Editing a nanobody against a VOC domain-containing protein

The target was a VOC domain-containing protein from an unclassified member of the Acidobacteriota, possibly a single domain of a longer chain.

Target sequence: MRDAGELHATVGIAVPPETFGRIRNANGSPPLAHVPPGQDAEEFELKFSGTVRLDILTTKAPQGDGAIARFLEKFGEGIQQVEFAVTNVDRATELLLTRFGQSPIYPHTRPGADGTRMNFFLVSAPQGRKVLVELVETPSRQF

Starting nanobody (VHH, 113 residues): QVQLQESGGGLVQPGGSLRLSCAASGTSSILEVAGWYRQAPGKERELVASILLFGNAFYAESVEGRFTISRDNVKNTLYLQMNSLKPEDTAMYYCRDYEDDSWGQGTQVTVSS

Predicted starting complex, target first:
């Protein structure tokens, strides 16, 4: 098994629309990410040091029924999802189960986009929050 | 406490269609991360389909292309559209809310000629 070296993480943070605009403006108005049609979300990404990315997410309809609107209503602004790039999803899943009692959402590691392998976990955080965690393993490293 | 109620099961001929519904009620249920499972007599309960926050869907290989999971956030209801039904799809179907780790009581689907 290959050592992961530095951890690569993407952290999704949900914020109200006014806060979204303030963060975006304060960071040079990065371009909005593509969001699938019909999904009530806006997103841009901030990149730090090359190992951590922040996806800043908001809703276009704060009083609507979209996923981000519902998250903000239930929890306020905060971390909504975290994705970790791992070297071995099966091993990482085993460790999460045996060491931390975290069961995966899918019974087996699934194929993902572009030959990746992945699973999801719904992890309890302080104050009763739930965070969706994705573990993703890419095929053999490309040099 | 989340309460989940499945409906829409029944007897159908091979090749037919059914739409299952799972209505959620209770003080904190939203079905944000949810799925459909099924259990045939003498078999273990198996995941059929799941849906995540932004509509990312998973399907068991045996139902891919025939079944579609969806969610109506206004009605707080999870759906399973089942097309091209086969006798091997005969089972009790359950919905699950992962956030609350809650299960419904099930709805029977029977596919026979």
């Amino acid at each position: 098994m290959r050592d992961a070296g530095e951890l690569h993480a993407t952290v999704g943070i949900a914020v109200p629309p006014e806060t979204f605009g303030r963060i975006r403006n304060a960071n040079g108005s990065p371009p909005l990410a593509h969001v699938p049609p019909g999904q009530d979300a806006e997103e841009f990404e901030l990149k730090f040091s090359g190992t951590v990315r922040l996806d800043i997410l908001t809703t276009k309809a704060p009083q609507g029924d979209g996923a981000i609107a519902r998250f903000l209503e239930k929890f306020g602004e905060g971390i909504q999802q975290v994705e970790f790039a791992v070297t071995n999803v099966d091993r990482a899943t085993e460790l999460l189960l045996t060491r931390f009692g975290q069961s995966p959402i899918y019974p087996h590691t699934r194929p993902g986009a572009d030959g990746t392998r992945m699973n999801f976990f719904l992890v309890s955080a302080p104050q009763g929050r739930k965070v969706l965690v994705e573990l993703v393993e890419t095929p053999s490293r490309q040099f | 406490q989340v309460q989940l109620q499945e409906s829409g099961g029944g007897l159908v001929q091979p090749g037919g269609s059914l739409r299952l519904s799972c209505a959620a009620s209770g003080t904190s249920s939203i079905l944000e991360v949810a799925g459909w499972y099924r259990q045939a007599p003498g078999k273990e309960r198996e995941l059929v389909a799941s849906i995540l926050l932004f509509g990312n869907a998973f399907y068991a290989e045996s139902v891919e292309g025939r079944f579609t999971i969806s969610r109506d956030n206004v009605k707080n209801t999870l759906y399973l559209q089942m097309n091209s039904l086969k006798p091997e799809d005969t089972a009790m179907y359950y919905c699950r809310d992962y956030e609350d780790d809650s299960w419904g009581q099930g709805t029977q689907v029977t596919v026979s000629s």

The site had a helical side, where Ala67, Ile68, Phe71 and Phe75 lay among the charged Arg70, Glu73 and Lys74. Strands supplied Gln80, Arg110, Phe120, Leu122 and Lys130, and loops added Gln39, Asp65, Ile105, Tyr106 and Pro107.

All structures and binding effects here were computed, not measured, and may be mistaken. Numbering runs sequentially along each chain rather than by an antibody scheme. Each variant was built on the baseline, the best design up to that point.

1. The binder bearing S28Y, S50I and F58I was predicted to engage the target less tightly than the baseline, here the starting design. In CDR2, Phe58 had rested against target Tyr106 and Arg110, while Ser50 only grazed Tyr106; Ser28 in CDR1 was similarly marginal at target Lys74. Losing the aromatic ring may have mattered, but the variant could not be placed reliably, and the edits could not be separated.

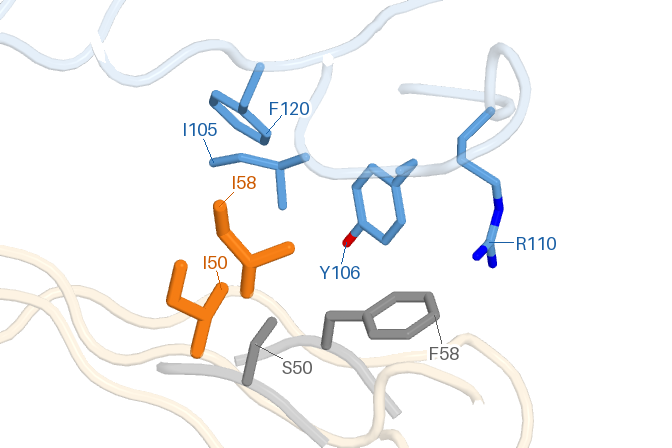
F58I and S50I near target Tyr106 and Arg110, with old side chains in gray, new ones in orange and target residues in blue. Each close-up shows one of several predicted models, with close polar atoms joined by dashes; some don't hold up in repeat predictions, and the text doesn't count them.

2. With L53F in place, predicted engagement was better than the baseline's. Leu53 in CDR2 had lain against target Gln80; phenylalanine kept that contact and also reached target Leu132. The larger ring presumably filled space that leucine had left open. This variant became the baseline.

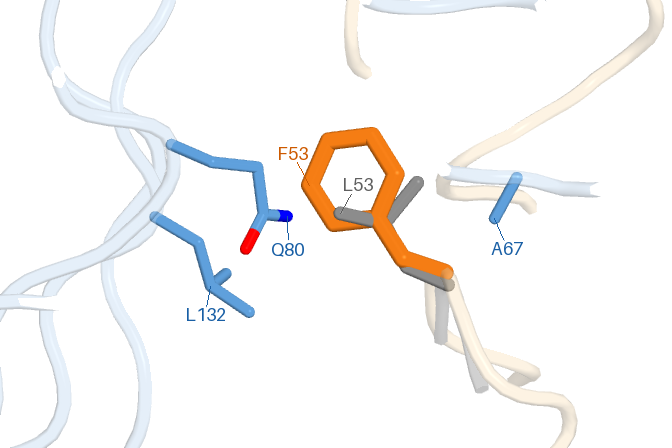
L53F with target Ala67, Gln80 and Leu132.

3. Relative to the baseline, the combination of V33N, F53Y and E99I was predicted to bind far worse. Binder Val33 had contacted target Leu122, and Glu99 in CDR3 had formed a salt bridge with target Lys74. No dependable complex emerged. Asparagine at 33 and a hydroxyl at 53 may each have brought polarity into nonpolar surroundings, though no edit was tested alone.

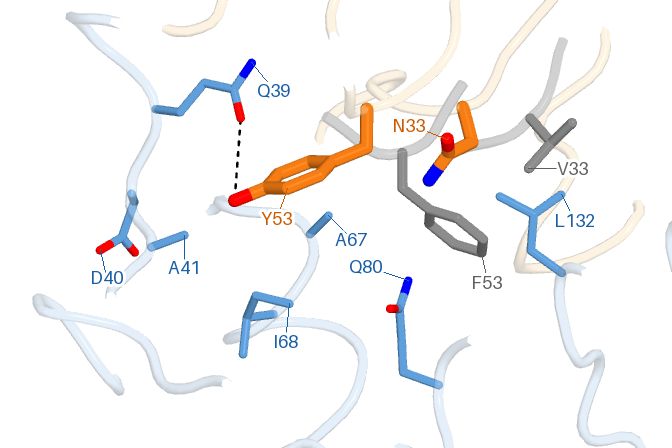
F53Y and V33N with target Gln39, Ala67, Ile68, Gln80 and Leu132.

4. The S29R variant was modelled as about as effective a binder as the baseline. Ser29 in CDR1 had skimmed target Lys74, and arginine merely brushed target Arg70 and Lys74. The position seemed too peripheral for the added charge to matter, and serine was retained.

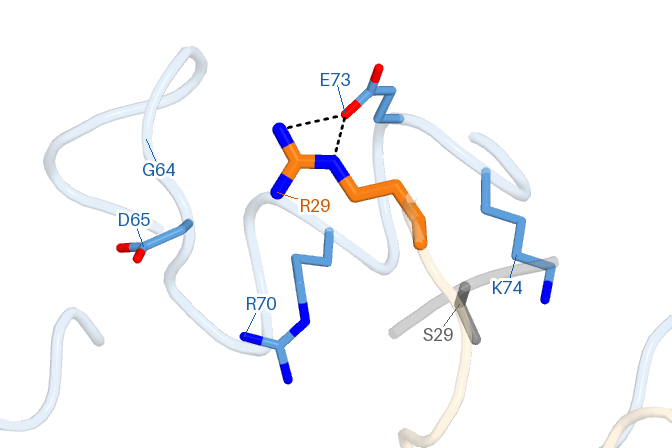
S29R beside target Arg70, Glu73 and Lys74.

5. The binder with N56F was expected to bind far less avidly than the baseline. Asn56 in CDR2 had no consistent partner on the target, and the variant's position was uncertain, so the contacts did not explain the loss.

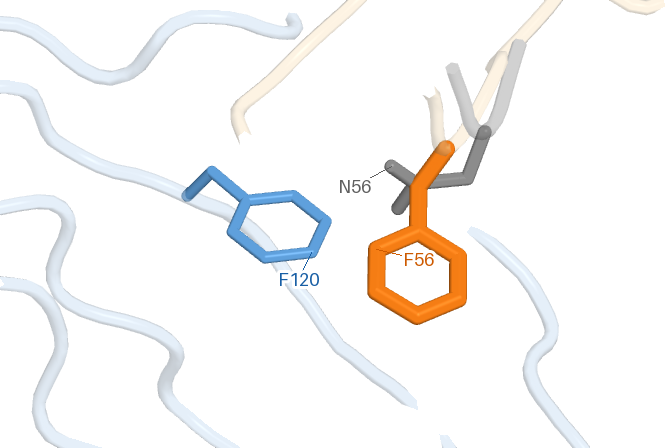
N56F with target Phe120.

6. The binder bearing I30Y, E32L and E99I was predicted to engage the target far more tightly than the baseline. In CDR1, Ile30 had scarcely reached target Arg70, whereas tyrosine lay against Arg70 and Glu73 and hydrogen-bonded to the latter. Leucine at 32 gave up a salt bridge to target Arg70 but still leaned on that residue and added target Ala67. In CDR3, isoleucine at 99 traded the salt bridge to target Lys74 for packing among Lys74, Phe75, Leu122 and Lys130, with a backbone hydrogen bond to Lys130.

Binder Ser28 also gained hydrogen bonds to target Glu73 and Lys74, while binder Asn73 lost its packing against Arg70. Arginine and lysine have long aliphatic stems, so this charged patch plausibly rewarded nonpolar cover more than exposed ion pairs. The credit belonged to the edits jointly, and all three entered the baseline.

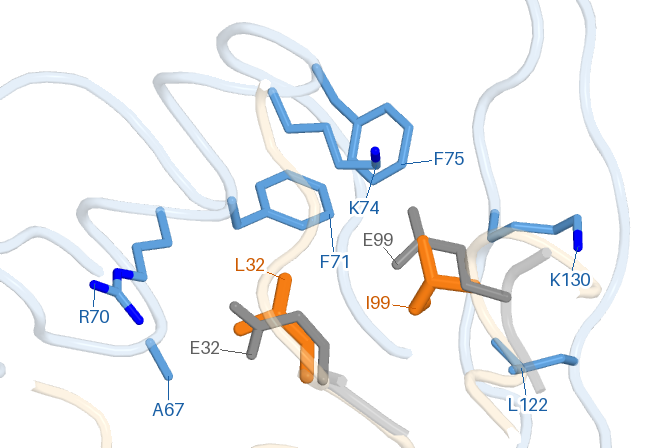
E99I and E32L with target Ala67, Arg70, Lys74, Phe75, Leu122 and Lys130.

7. With L52T in place, computed engagement was far worse than the baseline's. Leu52 in CDR2 had sat against target Phe120, and the variant found no convincing binding mode. A shorter, polar, beta-branched side chain was probably a poor partner for that ring.

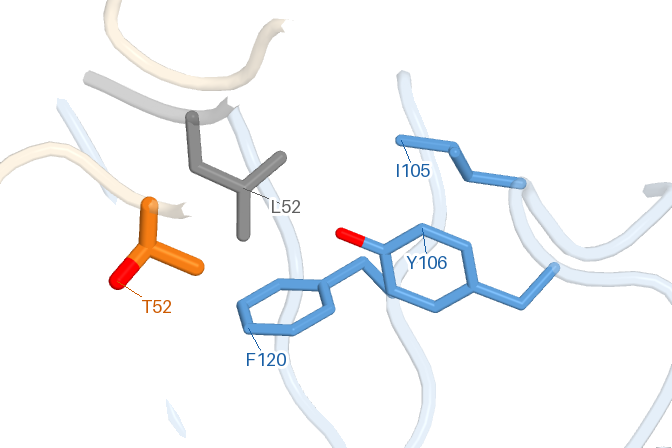
L52T with target Ile105, Tyr106 and Phe120.

8. Relative to the baseline, L32G, V33M and Y59W together were predicted to bind far worse. Binder Met33 reached target Leu122 and Leu132, and Trp59 made a backbone hydrogen bond to target Arg110. Glycine, however, surrendered the packing on target Ala67 and Arg70, and binder Ser28 and Tyr30 lost their hydrogen bonds to target Glu73. A loosened CDR1 may have outweighed the gains.

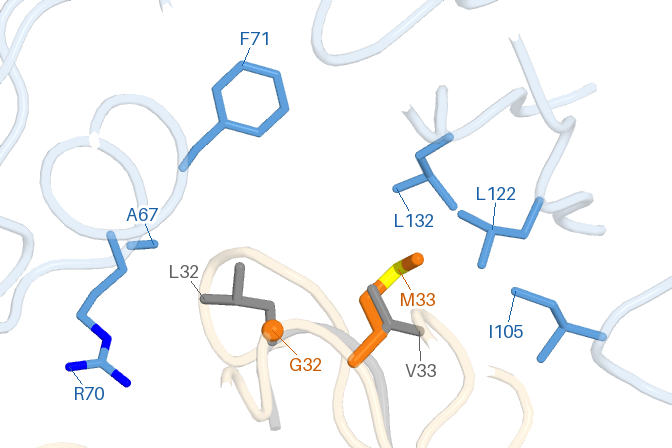
V33M and L32G with target Ala67, Arg70, Leu122 and Leu132.

9. The D101E variant was, by prediction, about as effective a binder as the baseline. Asp101 in CDR3 had hardly met target Lys130; the longer glutamate formed a salt bridge with it, but binder Tyr98 lost its backbone hydrogen bond to the same lysine. The changes may have cancelled, and the edit was not kept.

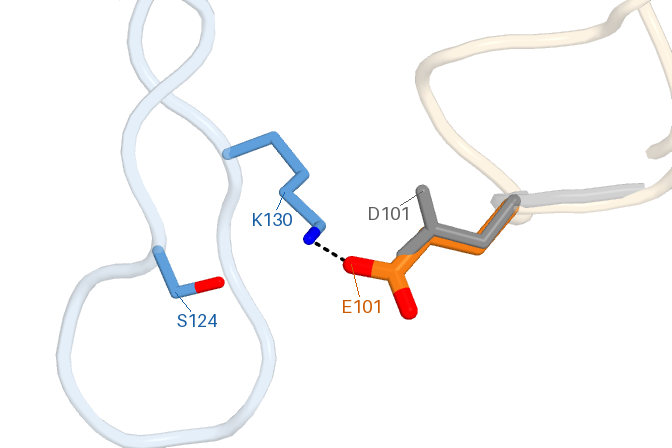
D101E with target Ser124 and Lys130.

10. The binder with Y30Q, L52W and Y59K was expected to bind far less avidly than the baseline. The edits removed the ring lying on target Arg70 and Glu73, enlarged the partner of target Phe120, and put a positive charge near target Arg110. Lost packing, crowding and repulsion were all plausible, but there was no trustworthy structure to distinguish them.

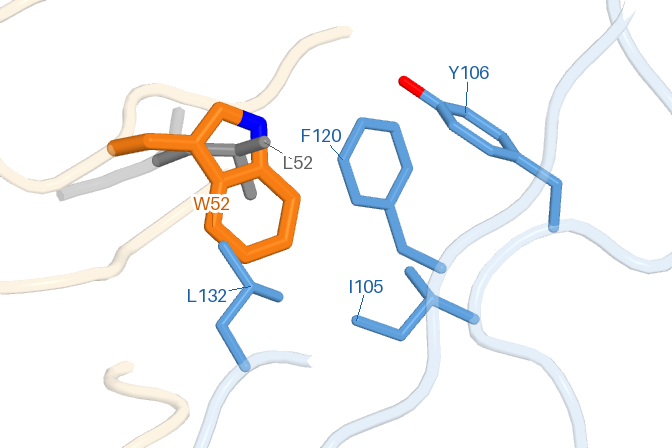
L52W with target Ile105, Tyr106, Phe120 and Leu132.

11. The binder bearing S50V was predicted to engage the target about as tightly as the baseline. Valine packed against target Ile105 and Tyr106, where serine had only grazed Tyr106. The extra nonpolar contact brought no evident benefit, and serine stayed.

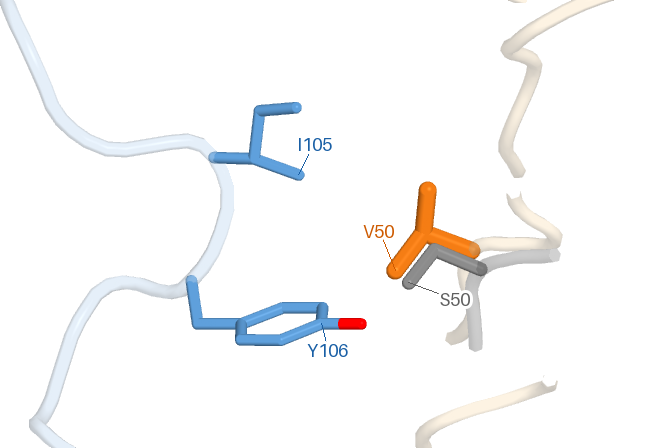
S50V with target Ile105 and Tyr106.

12. With L52V in place, modelled engagement was worse than the baseline's. Valine contacted target Leu132 instead of Phe120. The loss was milder than with the similarly shaped threonine, suggesting that nonpolar character helped at this position but that leucine's reach mattered too.

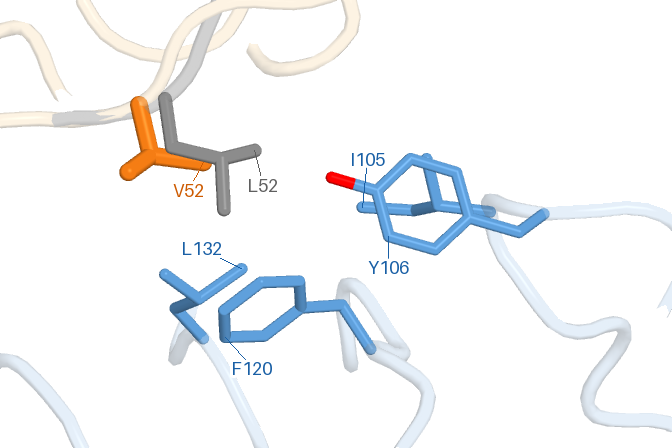
L52V with target Ile105, Tyr106, Phe120 and Leu132.

13. Relative to the baseline, N56T was predicted to bind about the same. Neither side chain held a lasting contact with the target, and asparagine was retained. Set beside N56F, this suggested that the position tolerated a small polar residue better than a bulky aromatic one.

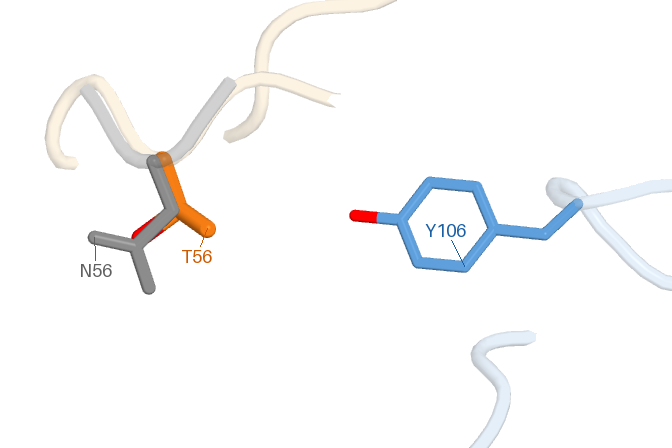
N56T with target Tyr106.

14. The variant with S28L, F58N and Y98F was computed to be about as effective a binder as the baseline. Binder Leu28 replaced a hydrogen bond to target Glu73 with packing. Asn58 stayed against target Tyr106 and added a hydrogen bond to Arg110. Phe98 kept target Ile105 and gained Leu122, but lost the backbone hydrogen bond to Lys130. A ring at 58 thus appeared dispensable, at least in this combination. None of the edits was carried forward.

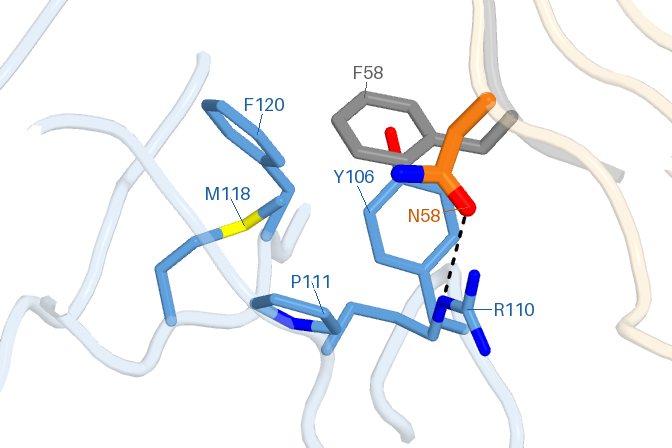
F58N with target Tyr106, Arg110 and Phe120.

15. The binder with Y30F, F54L and I99E was expected to bind far less avidly than the baseline. Phe30 still lay along the target helix but lacked the hydroxyl that had bonded to Glu73, and binder Ser28 lost its bond there too. Leu54 kept target Ile68 and exchanged packing on Gln39 for a backbone hydrogen bond. Glu99 restored the salt bridge to target Lys74, but placed a charged side chain against Phe75 and Leu122, probably at a cost in desolvation. Binder Tyr98 also lost its backbone hydrogen bond to target Lys130. No single edit could be blamed.

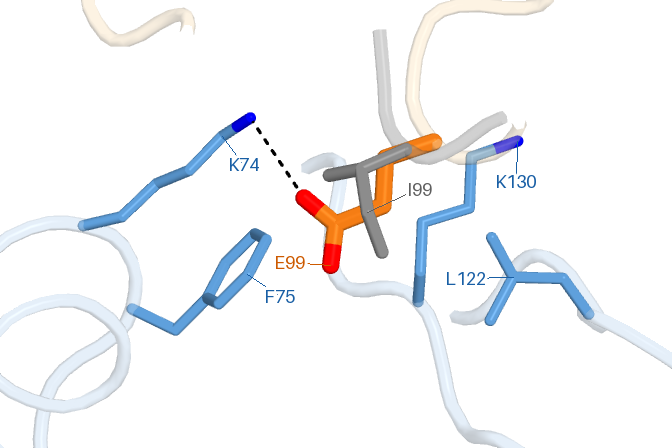
I99E with target Lys74, Phe75, Leu122 and Lys130.

The best design was variant 6, which carried I30Y, E32L, L53F and E99I. Its interface was modelled with confidence, and it was predicted to bind far better than the starting nanobody.

Final sequence: QVQLQESGGGLVQPGGSLRLSCAASGTSSYLLVAGWYRQAPGKERELVASILFFGNAFYAESVEGRFTISRDNVKNTLYLQMNSLKPEDTAMYYCRDYIDDSWGQGTQVTVSS

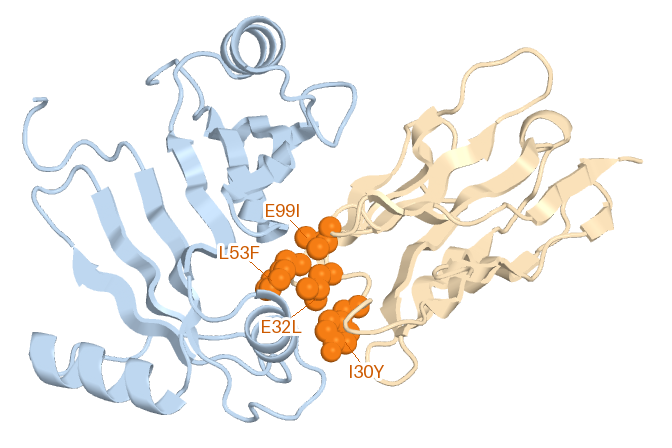
The final complex, with the target in pale blue, the binder in pale orange and the side chains changed from the start as orange spheres.

The predictions favored a binder that covered the target's charged helix with mostly nonpolar side chains: Leu32 against Ala67 and Arg70, and Ile99 among Lys74, Phe75, Leu122 and Lys130. They also favored Tyr30, whose ring and hydroxyl both met target Glu73, although these three residues were only tested in combinations. The clearest single preferences lay in CDR2: leucine at 52 against target Phe120, and phenylalanine at 53, which finally sat among target Ala67, Ile68, Phe71 and Gln80. Binder Ser28, Leu47, Phe54, Phe58, Asn73, Tyr98 and Asp100 completed the interface.

The predictions disfavored shorter or polar residues at 52 and phenylalanine at 56 and, less certainly, glycine at 32 and glutamate at 99. Extra contacts at 50 and 101 earned nothing evident. Overall, they favored well-fitted nonpolar packing over additional salt bridges.